A tryptophan on a helix of the target, a GIY-YIG nuclease family protein from Betaproteobacteria, lies where the heavy chain (HC) and light chain (LC) of an antibody Fv both reach it. Every structure and binding effect discussed here is predicted, and nothing has been measured.

Target sequence: MDTGSYYVFGLGSGADDLHYIGWTEKSPGREPQQIYSDLAGSGRDDVARWVTQALDSGAIDIFEIETARSAEDARECAQFWGEYYRWLGLEVKAVLC

Starting antibody: VH: QVQLQESGPGLVKPSETLSLTCTVSGFSVKDAILHWVRQAPGKGLEWLGVIDRDGDTNYNTPFTSRLTISVDTSKNQFSLKLSSVTAADTAVYYCAREDILGTDHWGQGTLVTVSS VL: EIVLTQSPDFQSVTPKEKVTITCRASQSVHSALHWYQQKPDQSPKLLIKHASTLASGIPSRFSGSGSGTDFTLTINSLEAEDAATYYCQQSYNKQMTFGQGTKLEIK

Modelled complex:
Amino acid sequence: MDTGSYYVFGLGSGADDLHYIGWTEKSPGREPQQIYSDLAGSGRDDVARWVTQALDSGAIDIFEIETARSAEDARECAQFWGEYYRWLGLEVKAVLC
Amino acid sequence: QVQLQESGPGLVKPSETLSLTCTVSGFSVKDAILHWVRQAPGKGLEWLGVIDRDGDTNYNTPFTSRLTISVDTSKNQFSLKLSSVTAADTAVYYCAREDILGTDHWGQGTLVTVSS
Amino acid sequence: EIVLTQSPDFQSVTPKEKVTITCRASQSVHSALHWYQQKPDQSPKLLIKHASTLASGIPSRFSGSGSGTDFTLTINSLEAEDAATYYCQQSYNKQMTFGQGTKLEIK
């Protein structure tokens, strides 16, 4: 069923400023601009607006948290890391699934 | 400059309660997640429990009936109490803060000996 | 209950050589697996966070890899100061479960 790699990512403006956790089939290390473009064009207006503003200001950073075996596994991983980082005290605004 | 320091009596008699304090500086206890870990002489690290920022605790299963972890925000301290101790509870006790930034903060440890 | 099993328990190694230590979890811990170094009479020191992220101030000869159940700590060119006991530790279930430790000695 699975035909590619799935990447769970953190998105924010630095190590202490984590706004979103999500997943993508594009590598955060190799294709960060493609991921930003996908999010800016997404159907989630709050995410698209934030990414557009963060790109404009240059205060945007994305990092890979882990890889997953399927879209369903990636969604579950993203939810776990969102809950875990919130437990640590970071203000994760949303988990993008 | 984050620092943690364990303190308490170095000798405890069997059947009594071991009581330790972790005094911290460079952060507020209300904003932290703290673990207690121990190490018997010549042995590996053994997790005892955690207290989170909401004051909720989670204890390692063998200790659930004997262990209490608490926080005192006015003194900026964490505490550990372990009741009904035996010689098997002789260990170095550490407090450690869970870190989100890739830094790690452990106390220096304090040896507690359980002996008559 | 999550159990972490390290291999080997003990290794005597020559300086400048590559050292590999493995950690196996009894169930998936995703990337919530960390590595610590402990020298005699010292507190544990974090080396690797979240499977592969080098902790602040740790030399680049240390690296970590893996996810799920199988993890590896690598020291690419061993230095004398690296003689210590090494532990893996998982945080997946908000606990701090440790492996049994791997002691490294210098030949």

Numbering runs sequentially along each chain. Antibody residues carry HC or LC, and all others belong to the target. Our tryptophan is W87, with F80, W81, Y84, Y85 and L88 nearby and the acidic E66 on a strand. Each round makes one replacement in the baseline, the best design so far.

## Round 1: LC K94

Q: What is the expected effect of K to V at LC position 94?

A: It is expected to diminish binding greatly, so lysine stays. LC K94 rests against W87, whereas the valine variant cannot be placed reliably on the target. A short, branched side chain may lack the reach to cover that ring.

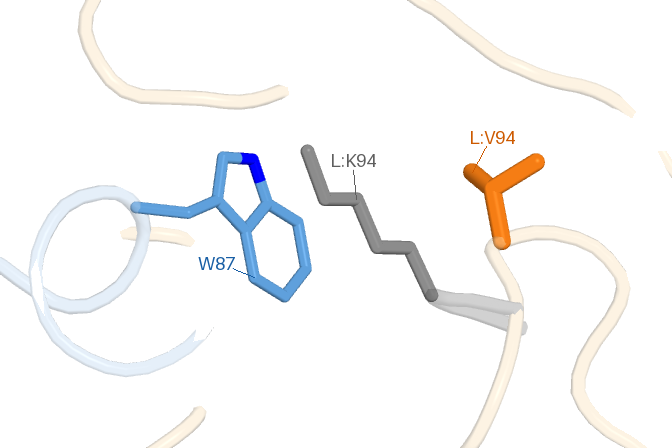
K to V at LC position 94, overlaid on the baseline pose, with the old side chain gray, the new one orange and target W87 blue. Throughout, dashed lines are the polar contacts of just the one model drawn; the description keeps to bonds found in a majority of the models.

## Round 2: LC S91

Q: Is S to T at LC position 91 affinity-enhancing, affinity-reducing or affinity-neutral?

A: About neutral, by prediction, and the baseline stands. Serine lies against Y84 and hydrogen-bonds to it, while threonine only grazes it. The contacts do not explain why this loss costs so little.

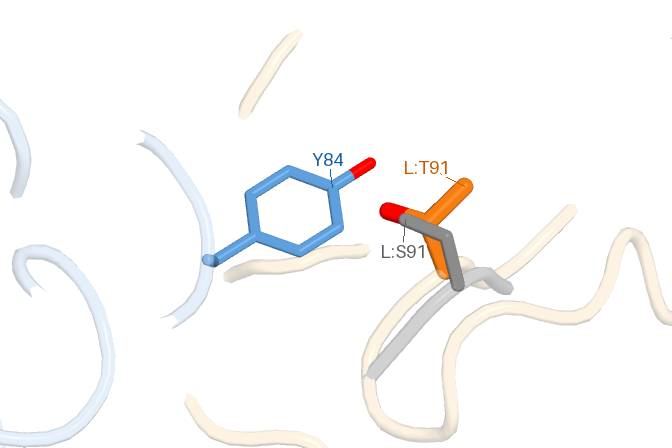
S to T at LC position 91, beside target Y84.

## Round 3: LC A32

Q: Is A to W at LC position 32 harmful or helpful?

A: Very harmful, the prediction says, so alanine remains. Alanine just brushes W81, and with tryptophan no dependable binding arrangement emerges. There is probably too little room for an indole against the target's aromatic helix.

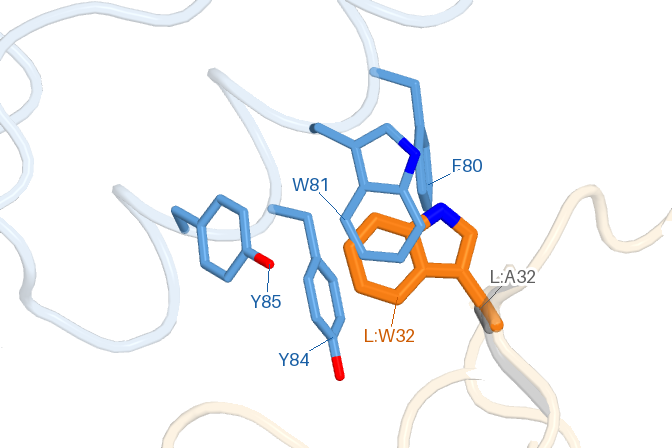
A to W at LC position 32, overlaid on the baseline pose with target F80, W81, Y84 and Y85.

## Round 4: HC L101

Q: What should we expect from L to W at HC position 101?

A: Essentially no effect on predicted binding, and we keep leucine. Leucine has no lasting contact with the target, and tryptophan only skims A15 and D16. Extra bulk alone seems to buy little here.

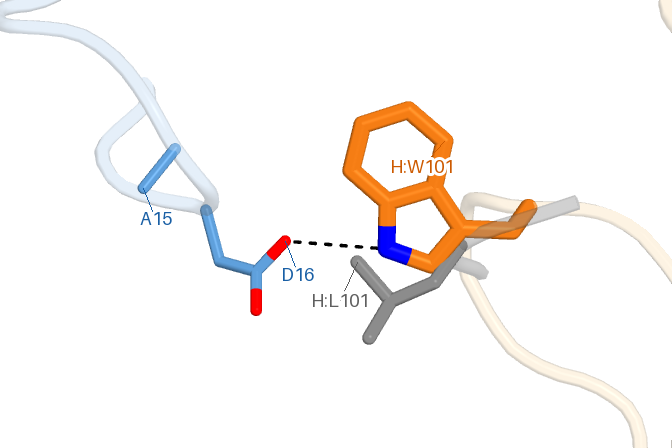
L to W at HC position 101, beside target A15 and D16.

## Round 5: HC R53

Q: How would you categorise the effect on affinity of R to F at HC position 53?

A: Strongly affinity-reducing, as computed, so arginine stays. It hydrogen-bonds to the backbone of R86 and W87, near the helix end, where exposed carbonyls generally welcome a positive donor. Phenylalanine cannot donate such bonds, which may be why the variant's placement becomes uncertain.

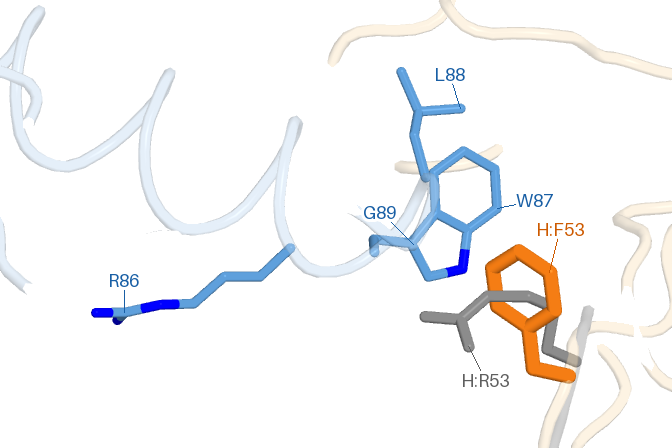
R to F at HC position 53, with target R86, W87, L88 and G89.

## Round 6: LC K94

Q: Does K to S at LC position 94 harm or help?

A: It is predicted to do great harm, and the baseline is unchanged. As with valine, no trustworthy complex appears. Serine is polar but presumably too short to lie along W87 as lysine does.

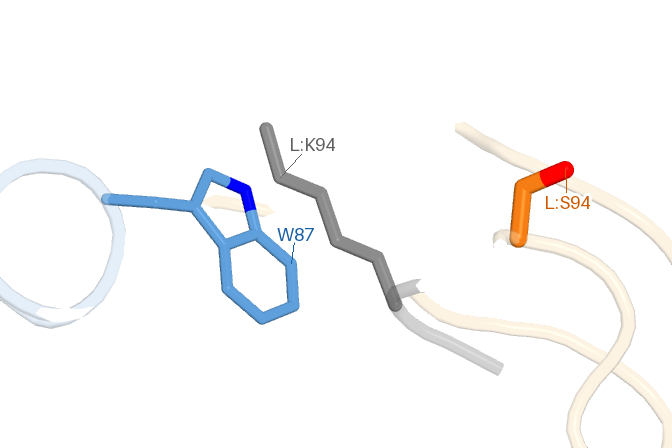
K to S at LC position 94, overlaid on the baseline pose with target W87.

## Round 7: LC K94

Q: How is K to E at LC position 94 expected to affect binding?

A: It is expected to weaken binding sharply, again with no reliable placement, so lysine is retained. Glutamate is longer than valine or serine but reverses the charge. Together, these replacements suggest that the electron-rich ring of W87 favors a long, positive neighbour here.

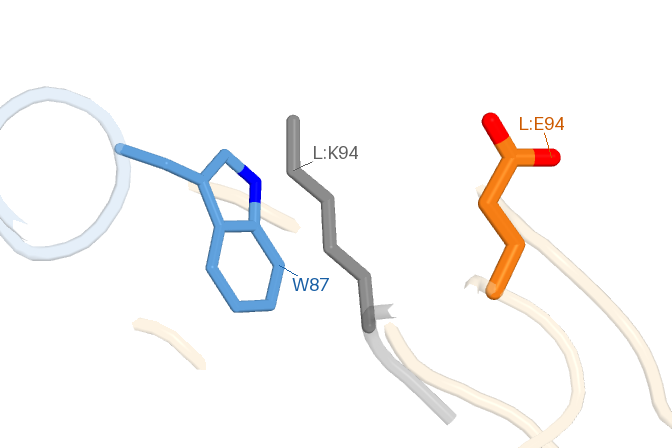
K to E at LC position 94, overlaid on the baseline pose with target W87.

## Round 8: HC L101

Q: Does L to H at HC position 101 enhance affinity, reduce it or leave it alone?

A: It enhances predicted affinity and becomes the baseline. Where leucine had no steady partner, histidine hydrogen-bonds to D16. A compact polar ring plausibly suits that carboxylate better than leucine or tryptophan does.

Other shifts may contribute. HC R53 now meets G89, LC A32 meets F80, and LC S31 hydrogen-bonds to E66, while LC H30 loses both its bond and its packing with E66.

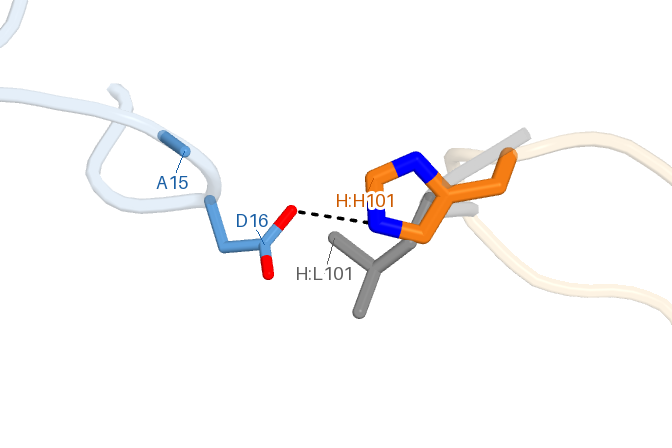
L to H at HC position 101, beside target A15 and D16.

## Round 9: LC S31

Q: Harmful or helpful: S to K at LC position 31?

A: Helpful, according to the prediction, and it joins HC H101 in the baseline. Serine touches and hydrogen-bonds to E66. Lysine gives up the bond but lies against both E66 and W81, so reach and complementary charge may be the advantage. Meanwhile LC H30 regains its bond to E66, HC E98 gains contact with W87, and HC I100 trades Y85 for D16.

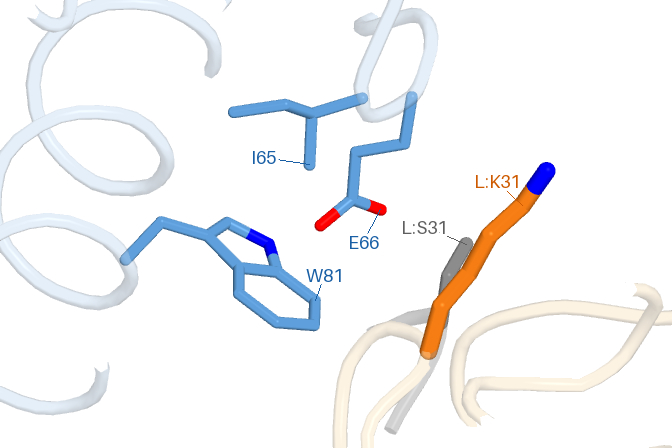
S to K at LC position 31, with target I65, E66 and W81.

## Round 10: HC E98

Q: What effect on binding do you expect from E to L at HC position 98?

A: A large predicted loss, so glutamate stays. It sits against W87 and L88, which might seem inviting for leucine, yet the variant finds no convincing fit. The carboxylate, which hydrogen-bonds to Y84 in the starting design, may have a polar role that leucine cannot fill.

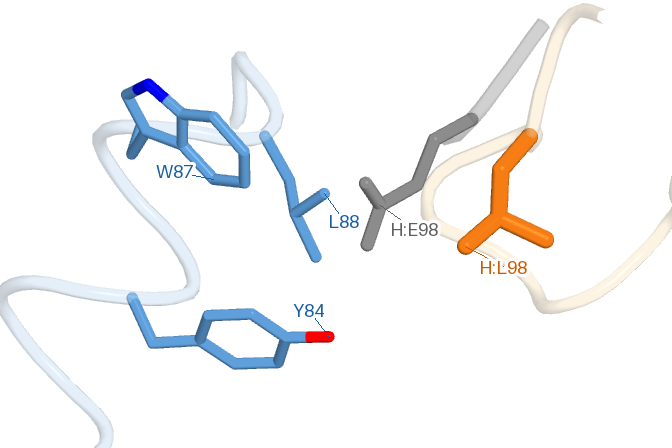
E to L at HC position 98, overlaid on the baseline pose with target Y84, W87 and L88.

## Round 11: LC S91

Q: Which category fits S to M at LC position 91: affinity-enhancing, reducing or neutral?

A: Affinity-reducing, as modelled, and serine remains. Methionine still touches Y84 but loses the hydrogen bond. LC H30 also loses its bond to E66 and its contact with F80, although HC I100 regains Y85. Since threonine loses the Y84 bond at little cost, methionine's size is the likelier problem.

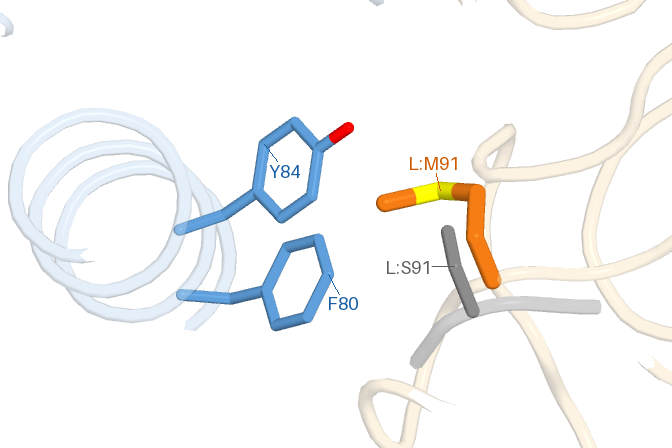
S to M at LC position 91, with target F80 and Y84.

## Round 12: LC K31

Q: Is K to R at LC position 31 a help or a harm?

A: A predicted harm, so we keep lysine. Arginine stays against E66 and adds a hydrogen bond to the I65 backbone, but it leaves W81, and HC E98 leaves W87. The charge is the same, so perhaps the lost packing outweighs the new bond.

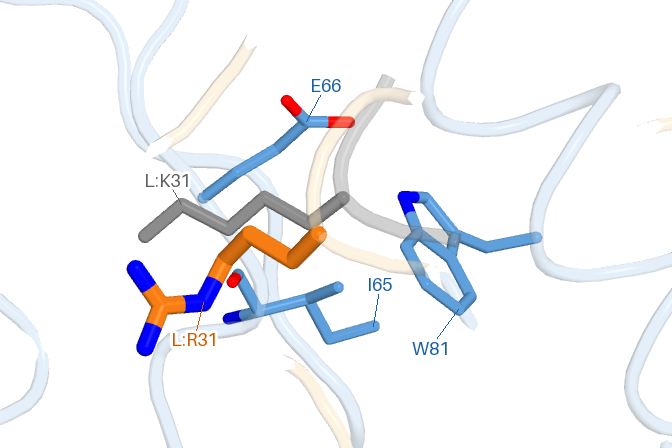
K to R at LC position 31, with target I65, E66 and W81.

## Round 13: LC H30

Q: What is H to W at LC position 30 expected to do to binding?

A: It is expected to diminish it greatly, and the baseline holds. Histidine hydrogen-bonds to E66 and nestles against E66, C77 and F80. Tryptophan keeps C77 and F80 but exchanges E66 for E76, while HC E98 loses W87. The larger ring may not fit beside E66.

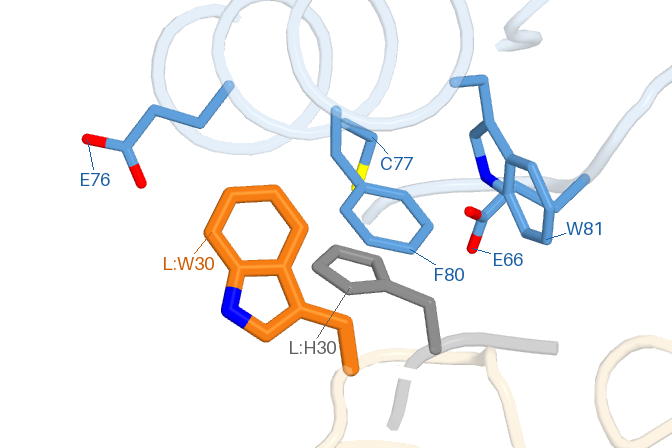
H to W at LC position 30, with target E66, E76, C77, F80 and W81.

## Round 14: HC I33

Q: Would you class I to M at HC position 33 as affinity-enhancing, reducing or neutral?

A: Affinity-reducing, by computation, so isoleucine stays. Both side chains contact W87 and L88, but with methionine HC D52 loses its hydrogen bond and packing with W87. New contacts from LC A32 and LC H50 to Y84 apparently do not compensate.

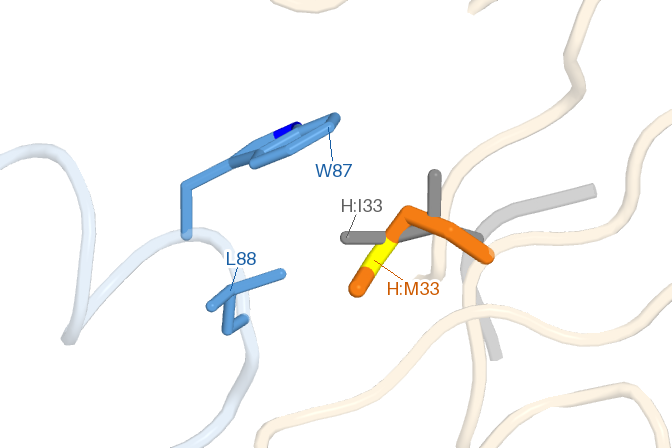
I to M at HC position 33, beside target W87 and L88.

## Round 15: LC H30

Q: Is H to Y at LC position 30 harmful or helpful?

A: Helpful, as predicted, and it enters the baseline. Tyrosine loses histidine's hydrogen bond but still lies against E66, C77 and F80, and the LC K31 backbone gains a bond to E66. Unlike tryptophan, this single ring seems to fill the space while keeping E66 engaged.

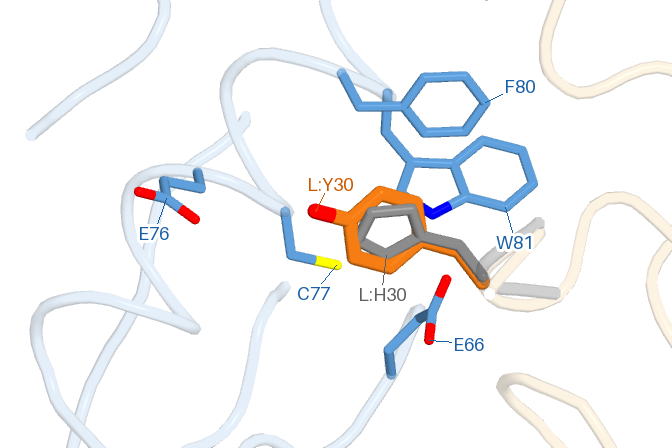
H to Y at LC position 30, with target E66, E76, C77, F80 and W81.

## What this target wants

The best design carries L to H at HC position 101, S to K at LC position 31 and H to Y at LC position 30. Its predicted binding is far better than that of the start, although the modelled interface is only moderately certain.

Final antibody: VH: QVQLQESGPGLVKPSETLSLTCTVSGFSVKDAILHWVRQAPGKGLEWLGVIDRDGDTNYNTPFTSRLTISVDTSKNQFSLKLSSVTAADTAVYYCAREDIHGTDHWGQGTLVTVSS VL: EIVLTQSPDFQSVTPKEKVTITCRASQSVYKALHWYQQKPDQSPKLLIKHASTLASGIPSRFSGSGSGTDFTLTINSLEAEDAATYYCQQSYNKQMTFGQGTKLEIK

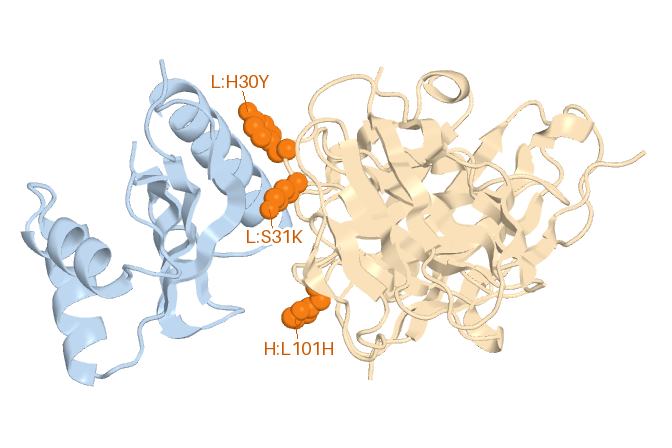
The whole final complex, with the target pale blue, the antibody pale orange and the side chains that differ from the start as orange spheres.

Around W87 and L88, the predictions favor a branched hydrophobic residue at HC 33, an aspartate at HC 52 bonding to W87, and a long, positive lysine at LC 94. They also favor arginine at HC 53, which ends up against G89, and glutamate at HC 98, which bonds to Y84. Against the aromatic helix face, LC 32 and LC 91 do best kept small. LC H50, LC Y92 and HC I100 add packing, but their alternatives are untested.

Near E66, the preference is for tyrosine at LC 30 and lysine at LC 31, with framework residue LC S67 adding a hydrogen bond. Histidine is favored at HC 101, though its bond to D16 is not seen in the final complex, so the reason remains uncertain.

The predictions argue against tryptophan at LC 30 or LC 32, methionine at LC 91 or HC 33, and arginine at LC 31. They also weigh strongly against shortening or reversing the charge of LC K94, and against making HC R53 or HC E98 hydrophobic, however greasy the neighbouring target surface looks.